User: The target is a MarR family DNA-binding transcriptional regulator from an unclassified Mucilaginibacter: MIENRPEYLIHRLVMEMDRVADKILTENFGMSYKRCRVLAVLQDGGTKTQHDLALILGHSDPAVSKMLVELSKKGYVTVRIDPAHARKRLVTLTPKGNEITTKGSVMLHEHFNGILDKAKVDSTQYAALTRKLYEALIAKN

The starting antibody Fv is: VH: EVQLVESGGGLVQPGGSLRLSCAASGFTFSYYVLHWVRQAPGKGLEWVAYIIPEAGLTSYADSVKGRFTISADTSKNTAYLQMNSLRAEDTAVYYCARRSYSYGNALAYWGQGTLVTVSS VL: DIQMTQSPSSLSASVGDRVTITCRASQSISYRLAWYQQKPGKAPKLLIYSNNKLQSGVPSRFSGSRSGTDFTLTISSLQPEDFATYYCQQSRDFELTFGQGTKVEIK

The two are predicted to dock like this:
């Protein structure tokens, strides 16, 4: 069956992992996986413009703007107008946002390791093979 | 098998200091949240602190904030609880425990405990 | 802070009795409640997690149930090894809180 080929199984696995991540984050933090990805980008890269977030995450500017309103109301980010560019919005992760991002990442990590254990897959070997595939895929970009 | 072994308990005078250790084995130390939970003689369980070793994120119960410091050395698979300005009410058995998502974020694994007695 | 109010503080029962212990959360914790059993001189042992899921090796006479923020541990037919102290604990937050405990004693 074509759906049992490795290239299709990877797509199915990723789709299922994203669905589970969204469930975990929604149930434990009341926040979608998409919104947590905004916080994770800020945690990794520091303050960014709203437009940069849209580019990095592959979302439209209006979609990111809507998410930022919700995240700001929860106290996870601050949004301010760039004093040098009145139309640019600068987004900064708050200490509360950093904490919730860290806790969310821990839960996803614990879940994934539980899956590897259940499947009896060695985590070091899995990481090495996955990194080889990823590096081969992007090597000439 | 998962094991957590506490050490460093003993008798100490009020105002003194003590450092507890929790040696972990049977799991990848940096992947899991570790907790200290204490139990005064004849009393219930009281959460004290947690650490997320990989991120260095910590939190403390109000009763110990400013006096206790939780830390971890991932190269030694060991968590520590530095206890300063000890008071009589800190007398307790101190347990190290590990949470797991697979068990509903509950504390599925506990050490045997180490006794701390704060007395003149 | 999520406060856990556990009752009763102690009870006396005979082998074969049905025992219930209740725990109330001060705010919604959904299904995120654990029950622990502790015998004198021993560390607590996880009994039930996620409200109603039995830990490996826990006898089926133990069960958990929930109505809103009210949680109940039930032992359907008490056995000699069940005389212990029982604690509930909310597992919604990383900052944990425990109930005060319920000591189950032989009559």
């Amino acid at each position: 069956m074509i759906e049992n080929r490795p290239e299709y199984l990877i797509h199915r696995l990723v789709m299922e992992m994203d669905r589970v991540a969204d469930k975990i984050l929604t149930e434990n933090f009341g926040m979608s996986y998409k919104r947590c990805r905004v916080l994770a980008v800020l945690q990794d890269g520091g303050t960014k413009t709203q437009h940069d977030l849209a580019l990095i995450l592959g979302h439209s500017d209006p979609a990111v703007s809507k998410m930022l309103v919700e995240l700001s109301k929860k106290g996870y980010v601050t949004v301010r107008i760039d004093p040098a560019h009145a139309r640019k919005r600068l987004v900064t992760l708050t200490p509360k946002g950093n904490e919730i991002t860290t806790k969310g990442s821990v839960m996803l990590h614990e879940h994934f390791n539980g899956i590897l254990d259940k499947a009896k897959v060695d985590s070091t070997q899995y990481a090495a093979l996955t990194r080889k595939l990823y590096e081969a895929l992007i090597a000439k970009n | 098998e998962v094991q957590l072994v506490e050490s460093g308990g003993g008798l100490v005078q009020p105002g003194g200091s003590l450092r507890l250790s929790c040696a972990a084995s049977g799991f990848t130390f940096s992947y899991y949240v570790l907790h200290w939970v204490r139990q005064a003689p004849g009393k219930g369980l009281e959460w004290v602190a947690y650490i997320i070793p990989e991120a260095g994120l910590t939190s403390y119960a109000d009763s110990v904030k400013g006096r206790f410091t939780i830390s971890a050395d991932t190269s030694k698979n060991t968590a520590y609880l530095q206890m300063n300005s000890l008071r009589a009410e800190d007398t307790a058995v101190y347990y190290c425990a590990r949470r797991s998502y697979s068990y509903g974020n509950a504390l599925a694994y506990w050490g045997q405990g180490t006794l701390v007695t704060v007395s003149s | 802070d999520i406060q856990m109010t556990q009752s009763p503080s102690s009870l006396s029962a005979s082998v074969g009795d049905r025992v219930t212990i209740t725990c109330r959360a001060s705010q919604s914790i959904s299904y995120r409640l654990a029950w622990y059993q502790q015998k004198p001189g021993k560390a607590p042992k996880l009994l039930i997690y996620s409200n109603n899921k039995l830990q490996s090796g826990v006898p089926s006479r133990f069960s958990g149930s929930r109505s809103g923020t009210d949680f109940t541990l039930t032992i359907s037919s008490l056995q000699p090894e069940d005389f212990a102290t029982y604690y509930c604990q909310q597992s919604r937050d990383f900052e944990l809180t425990f109930g005060q405990g319920t000591k189950v004693e032989i009559k």

Where does it sit?

Reply: On a helical surface that includes I24, E27, N28 and the stretch from E99 to H111. Target residues carry no prefix, while H: and L: mark the antibody's heavy and light chains, each numbered sequentially. All structures and binding outcomes here are predictions, with no measurements behind them.

User: What does L:R32->Y do?

Reply: The arginine hydrogen-bonds to the E27 backbone and rests against N28. Predicted affinity is about the same, so the starting design remains the baseline. Tyrosine hydrogen-bonds to N28 instead, perhaps an even exchange of polar contacts.

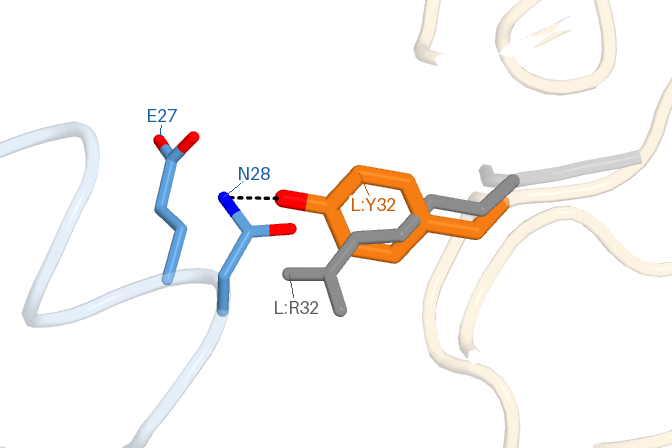
L:R32->Y beside E27 and N28, with the old side chain gray, the new one orange and target residues blue, as in all close-ups. Throughout, dashed lines are the polar contacts of just the one model drawn; the text counts only contacts that most of the models share.

User: What about H:Y31->G + H:E54->K + H:N105->M?

Reply: H:Y31 lies against H109, H:E54 has no steady contact, and H:N105 grazes N28, M107 and E110. Predicted affinity rises, and this mutant becomes the baseline. Glycine only brushes V106, H109 and E110, and lysine stays unengaged, but methionine packs against M107, while L:R32 gains a hydrogen bond to N28. The nonpolar methionine pairing plausibly helps, though no substitution is isolated.

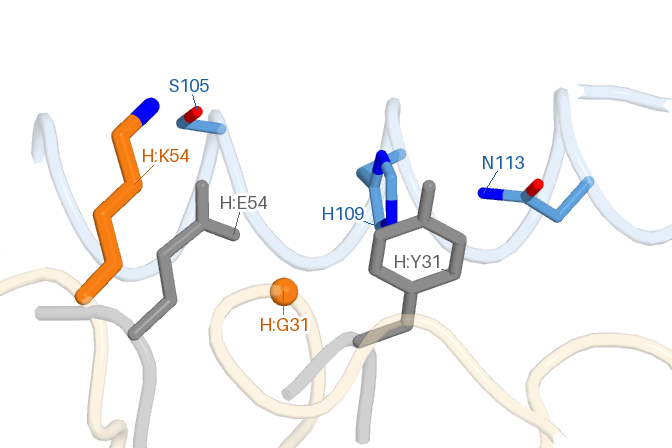
H:Y31->G and H:E54->K near S105, H109 and N113.

User: And H:Y32->D + H:V33->E + L:R32->H?

Reply: H:Y32 leans on E110, H:V33 skims V106 and E110, and L:R32 bonds to N28. Predicted affinity is far lower, so the baseline stays. No reliable pose emerges, but two new acids near E110 could repel it.

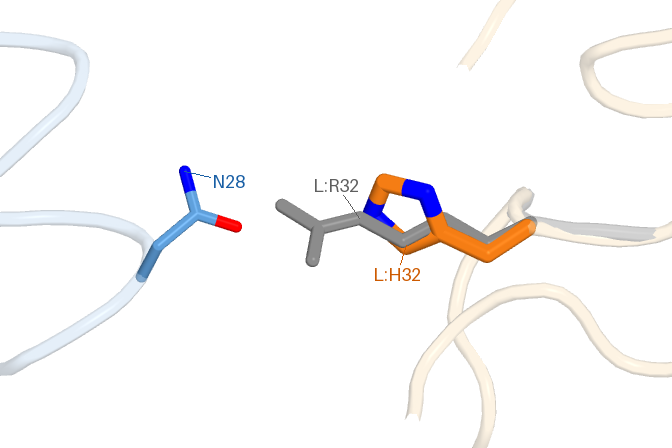
L:R32->H by N28, laid onto the baseline's pose.

User: How does H:Y32->D + H:I52->R + H:K54->F fare?

Reply: H:Y32 meets E110, H:I52 sits against T102 and V106, and H:K54 has no regular partner. The combination is computed to be very unfavorable and is dropped. The placement is uncertain, though a long, charged arginine seems ill suited to the nonpolar V106.

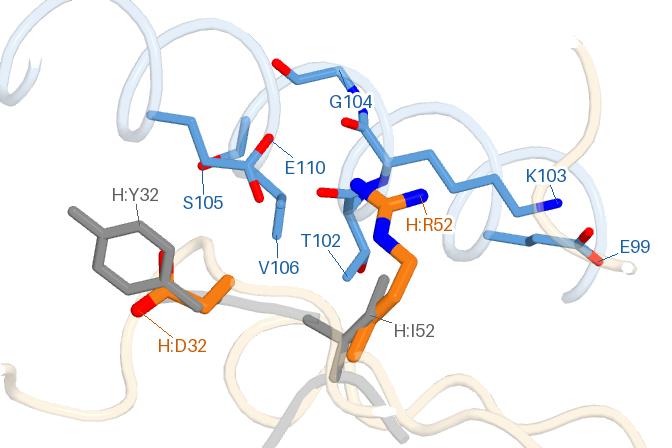
H:I52->R and H:Y32->D laid onto the baseline's pose, with E99, T102 through V106, and E110.

User: What happens with H:Y32->R + H:I52->V + H:R99->I?

Reply: Besides the contacts of H:Y32 with E110 and H:I52 with T102 and V106, this involves H:R99's salt bridge to E110. The set is expected to hurt binding and is not kept. There is no dependable pose to inspect, but isoleucine cannot form that salt bridge, which is one possible cost.

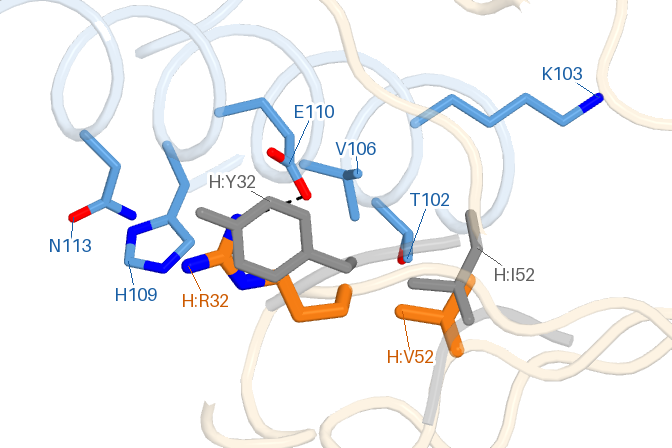
H:Y32->R and H:I52->V with T102, K103, V106, H109, E110 and N113.

User: And H:Y32->Q + H:Y50->D + L:F94->T?

Reply: H:Y32 rests on E110, H:Y50 just reaches K103, and L:F94 lies across K103 and M107. Predicted affinity falls sharply, leaving the baseline in place. The new contacts are unresolved. Trading three aromatic rings for smaller polar groups probably removes much of the packing surface.

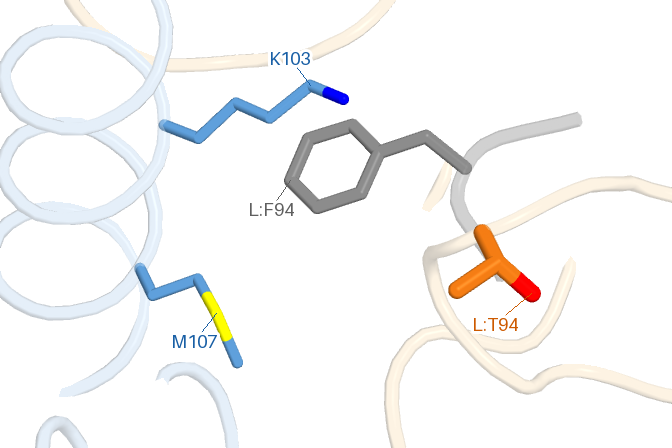
L:F94->T by K103 and M107, laid onto the baseline's pose.

User: What does L:F94->E do alone?

Reply: It replaces the ring covering K103 and M107 with an acid. This is predicted to diminish binding, so phenylalanine stays. No convincing pose results. Glutamate could in principle pair with K103, but that apparently cannot replace nonpolar contact with M107 and the lysine's hydrocarbon stem.

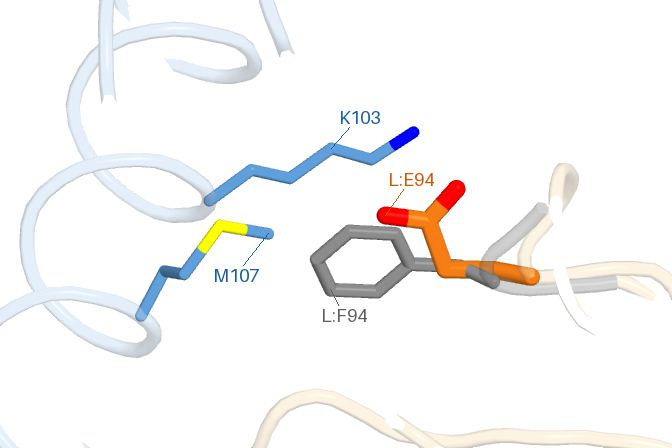
L:F94->E beside K103 and M107.

User: How about H:Y32->R + H:I52->K + H:L57->F?

Reply: H:Y32 touches E110, H:I52 touches T102 and V106, and H:L57 nestles against E99, T102 and K103. Predicted affinity is much lower, and the baseline holds. With the pose in doubt, a charge beside V106 and extra bulk at H:57 are only suspects.

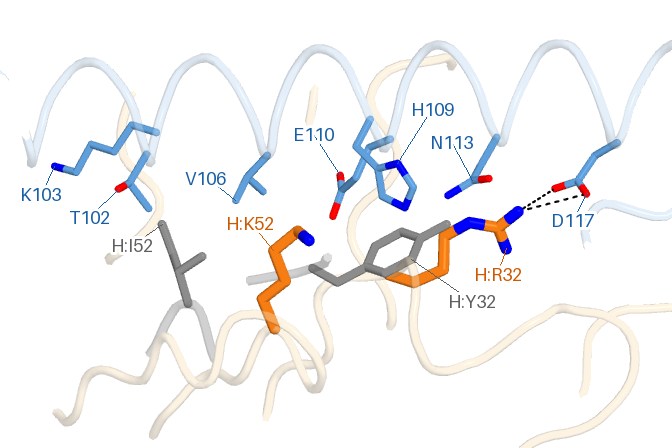
H:Y32->R and H:I52->K with T102, K103, V106, H109, E110, N113 and D117.

User: And L:F94->M?

Reply: Here the ring on K103 and M107 gives way to a flexible nonpolar chain. That is expected to hurt greatly, and it is not adopted. The model finds no trustworthy pose. Since both methionine and glutamate lose out alone, the position probably needs the flat, rigid ring, and hydrophobicity is not enough.

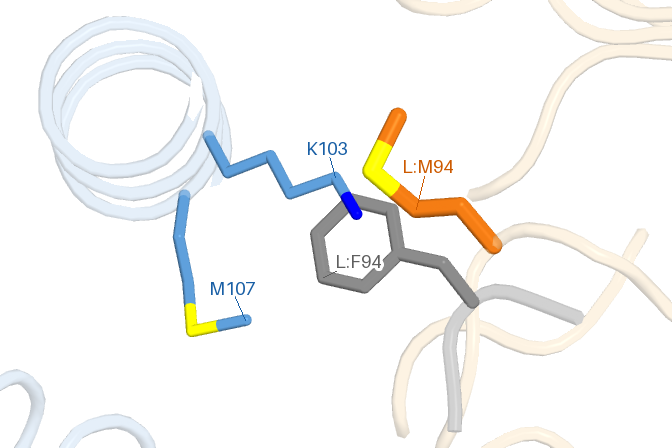
L:F94->M beside K103 and M107.

User: What of H:R99->K + H:Y101->L + L:F94->V?

Reply: H:R99 pairs with E110, H:Y101 packs against I24, E110 and H111, and L:F94 covers K103 and M107. Predicted affinity falls steeply, so the baseline stands. The binding mode is unclear. Lysine preserves the charge, but two rings are lost, including the one at L:94 that already looks important.

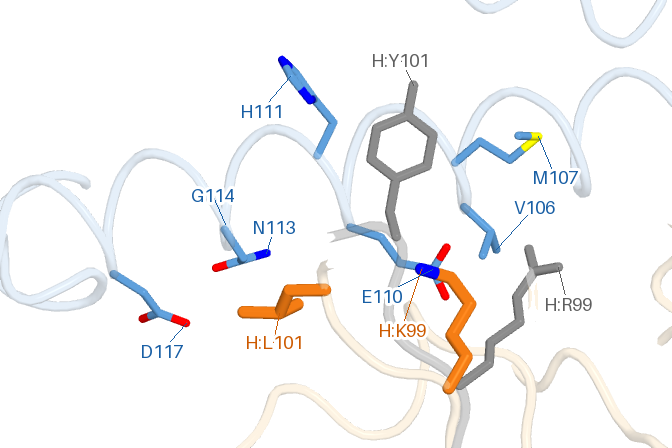
H:Y101->L and H:R99->K laid onto the baseline's pose, with V106, M107, E110, H111, N113, G114 and D117.

User: Then H:G31->L + H:L57->Y + L:R32->F?

Reply: H:G31 brushes V106, H109 and E110, H:L57 contacts E99, T102 and K103, and L:R32 bonds to N28. This mutant is computed to be strongly unfavorable and is set aside. It has no well-defined pose. Phenylalanine cannot supply the side-chain hydrogen bond that arginine or tyrosine offers, and the larger heavy-chain residues may crowd the helix.

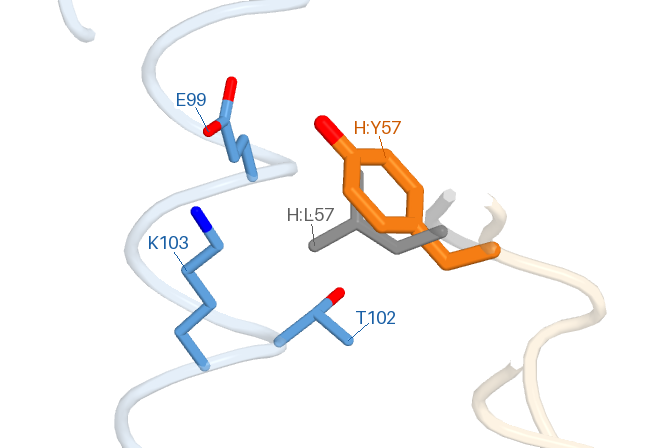
H:L57->Y near E99, T102 and K103.

User: And H:Y50->L + H:L57->N + L:R32->M?

Reply: H:Y50 grazes K103, H:L57 lies along E99, T102 and K103, and L:R32 bonds to N28. The trio is predicted to diminish binding greatly and is not carried forward. No pose is secure, though losing leucine's packing and the N28 hydrogen bond could both contribute.

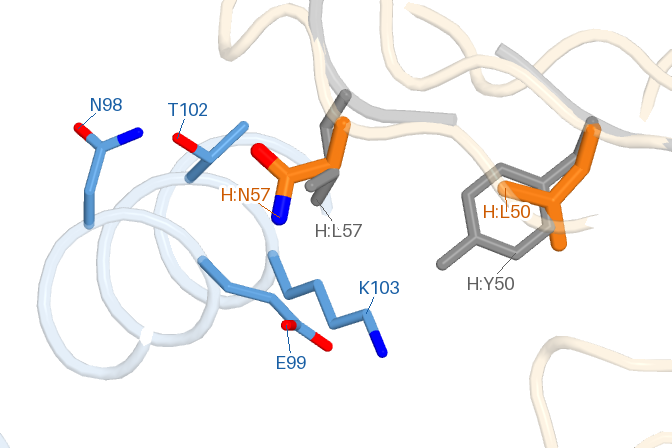
H:L57->N and H:Y50->L laid onto the baseline's pose, with N98, E99, T102 and K103.

User: What does H:Y32->H do?

Reply: The tyrosine rests on E110. With histidine, predicted affinity is far higher, making this the new baseline. Histidine packs against N113, and H:M105 now reaches E110. This substitution is isolated, so the credit is its own. A more compact ring without tyrosine's hydroxyl may fit this stretch of helix better.

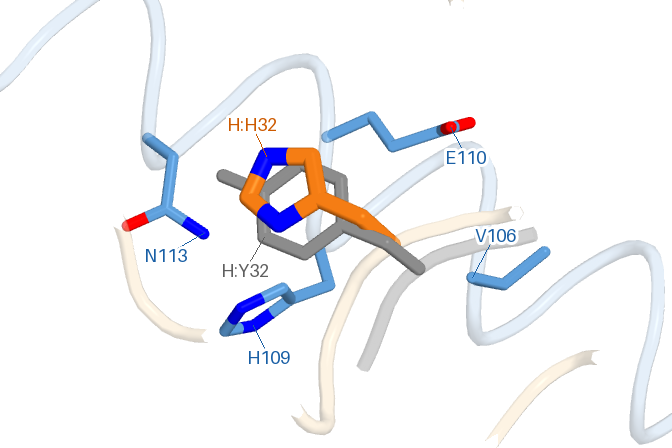
H:Y32->H among V106, H109, E110 and N113.

User: How about H:H32->F + H:L34->I + L:N52->D?

Reply: H:H32 contacts N113, while the other two have no steady target contact. Predicted affinity is essentially unchanged, so the baseline is retained. Phenylalanine spreads across H109, E110 and N113, H:R99 adds packing against E110, and H:I34 and L:D52 remain unengaged. The contacts do not explain why the broader packing brings no net gain.

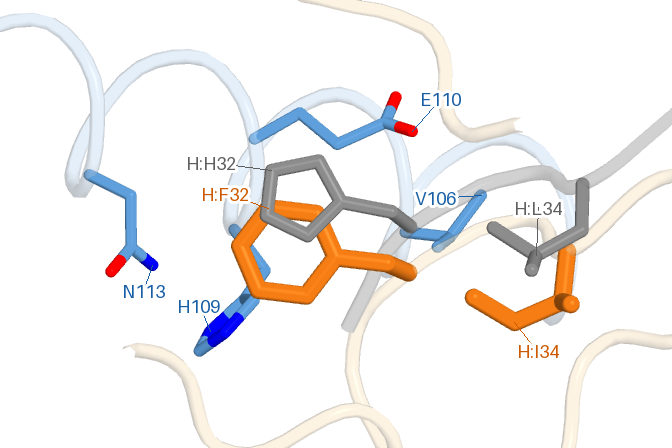
H:H32->F and H:L34->I with V106, H109, E110 and N113.

User: And H:F29->I + H:H32->F + H:L34->I?

Reply: Again only H:H32 holds a steady contact, with N113. The set is predicted to boost binding and becomes the baseline. Phenylalanine once more covers H109, E110 and N113, and H:R99 packs against E110, while neither isoleucine engages the target. The difference from the previous mutant lies in adding H:F29->I, omitting L:N52->D, or both. An indirect effect on loop shape or charge is possible, but the contacts cannot settle it.

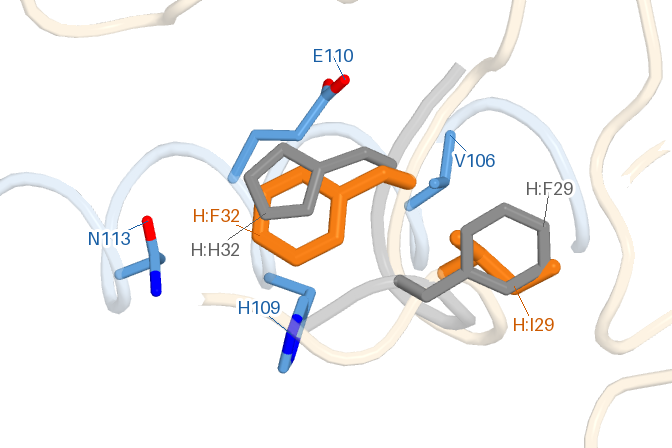
H:H32->F and H:F29->I with V106, H109, E110 and N113.

User: What about H:G31->Q + H:F32->M + H:I52->T?

Reply: H:G31 skims V106, H109 and E110, H:F32 spans H109, E110 and N113, and H:I52 meets T102 and V106. Predicted affinity falls a long way, and the baseline is kept. Glutamine packs against and hydrogen-bonds to H109, and L:E95 gains a salt bridge to K103, though close to the like-charged E99. However, methionine retains only N113 and threonine only V106, while H:V33 loses V106 and H:Y101 loses M107. The lost packing probably outweighs the new polar bonds.

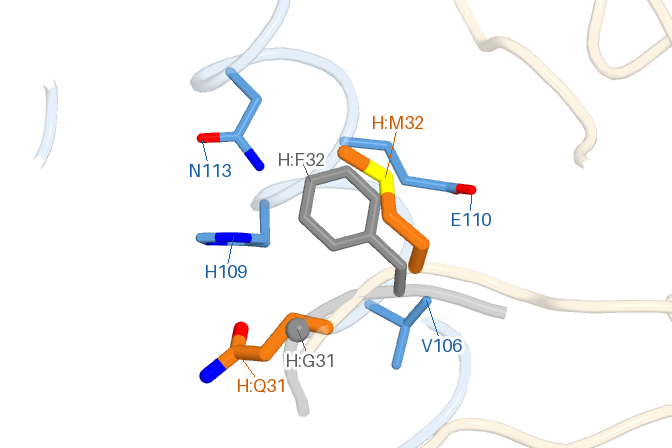
H:F32->M and H:G31->Q with V106, H109, E110 and N113.

User: Which design is best overall?

Reply: The one carrying H:F29->I + H:Y31->G + H:Y32->F + H:L34->I + H:E54->K + H:N105->M. Its predicted affinity is far higher than the start's, and its interface is confidently modelled: VH: EVQLVESGGGLVQPGGSLRLSCAASGFTISGFVIHWVRQAPGKGLEWVAYIIPKAGLTSYADSVKGRFTISADTSKNTAYLQMNSLRAEDTAVYYCARRSYSYGMALAYWGQGTLVTVSS VL: DIQMTQSPSSLSASVGDRVTITCRASQSISYRLAWYQQKPGKAPKLLIYSNNKLQSGVPSRFSGSRSGTDFTLTISSLQPEDFATYYCQQSRDFELTFGQGTKVEIK

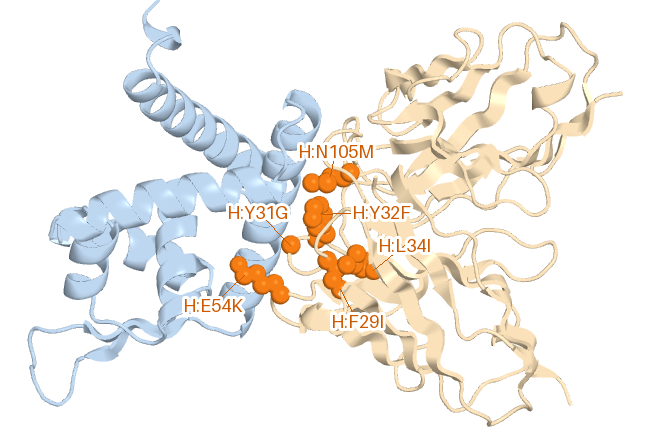
The whole final complex, with the target pale blue, the binder pale orange and side chains that differ from the start as orange spheres.

User: So what does this target want from a binder?

Reply: The predictions favor close packing along the helix running from E99 past N113. The clearest evidence supports phenylalanine at L:94, over K103, V106 and M107, and a ring without a hydroxyl at H:32, histidine or phenylalanine, reaching N113.

The other preferences rest mainly on modelled contacts and combined substitutions. Aliphatic H:V33, H:I52 and H:L57 cover the patch from E99 to V106, aromatic H:Y101 spans I24, M107, E110 and H111, and H:M105 lies against M107 and E110. For polar anchors, arginine at H:99 pairs with E110, and a hydrogen-bonding residue at L:32, arginine or tyrosine, meets N28.

The predictions argue against giving up the L:94 ring and, less directly, against charges at H:32, H:33 or H:52, or sacrificing broad packing for a new hydrogen bond.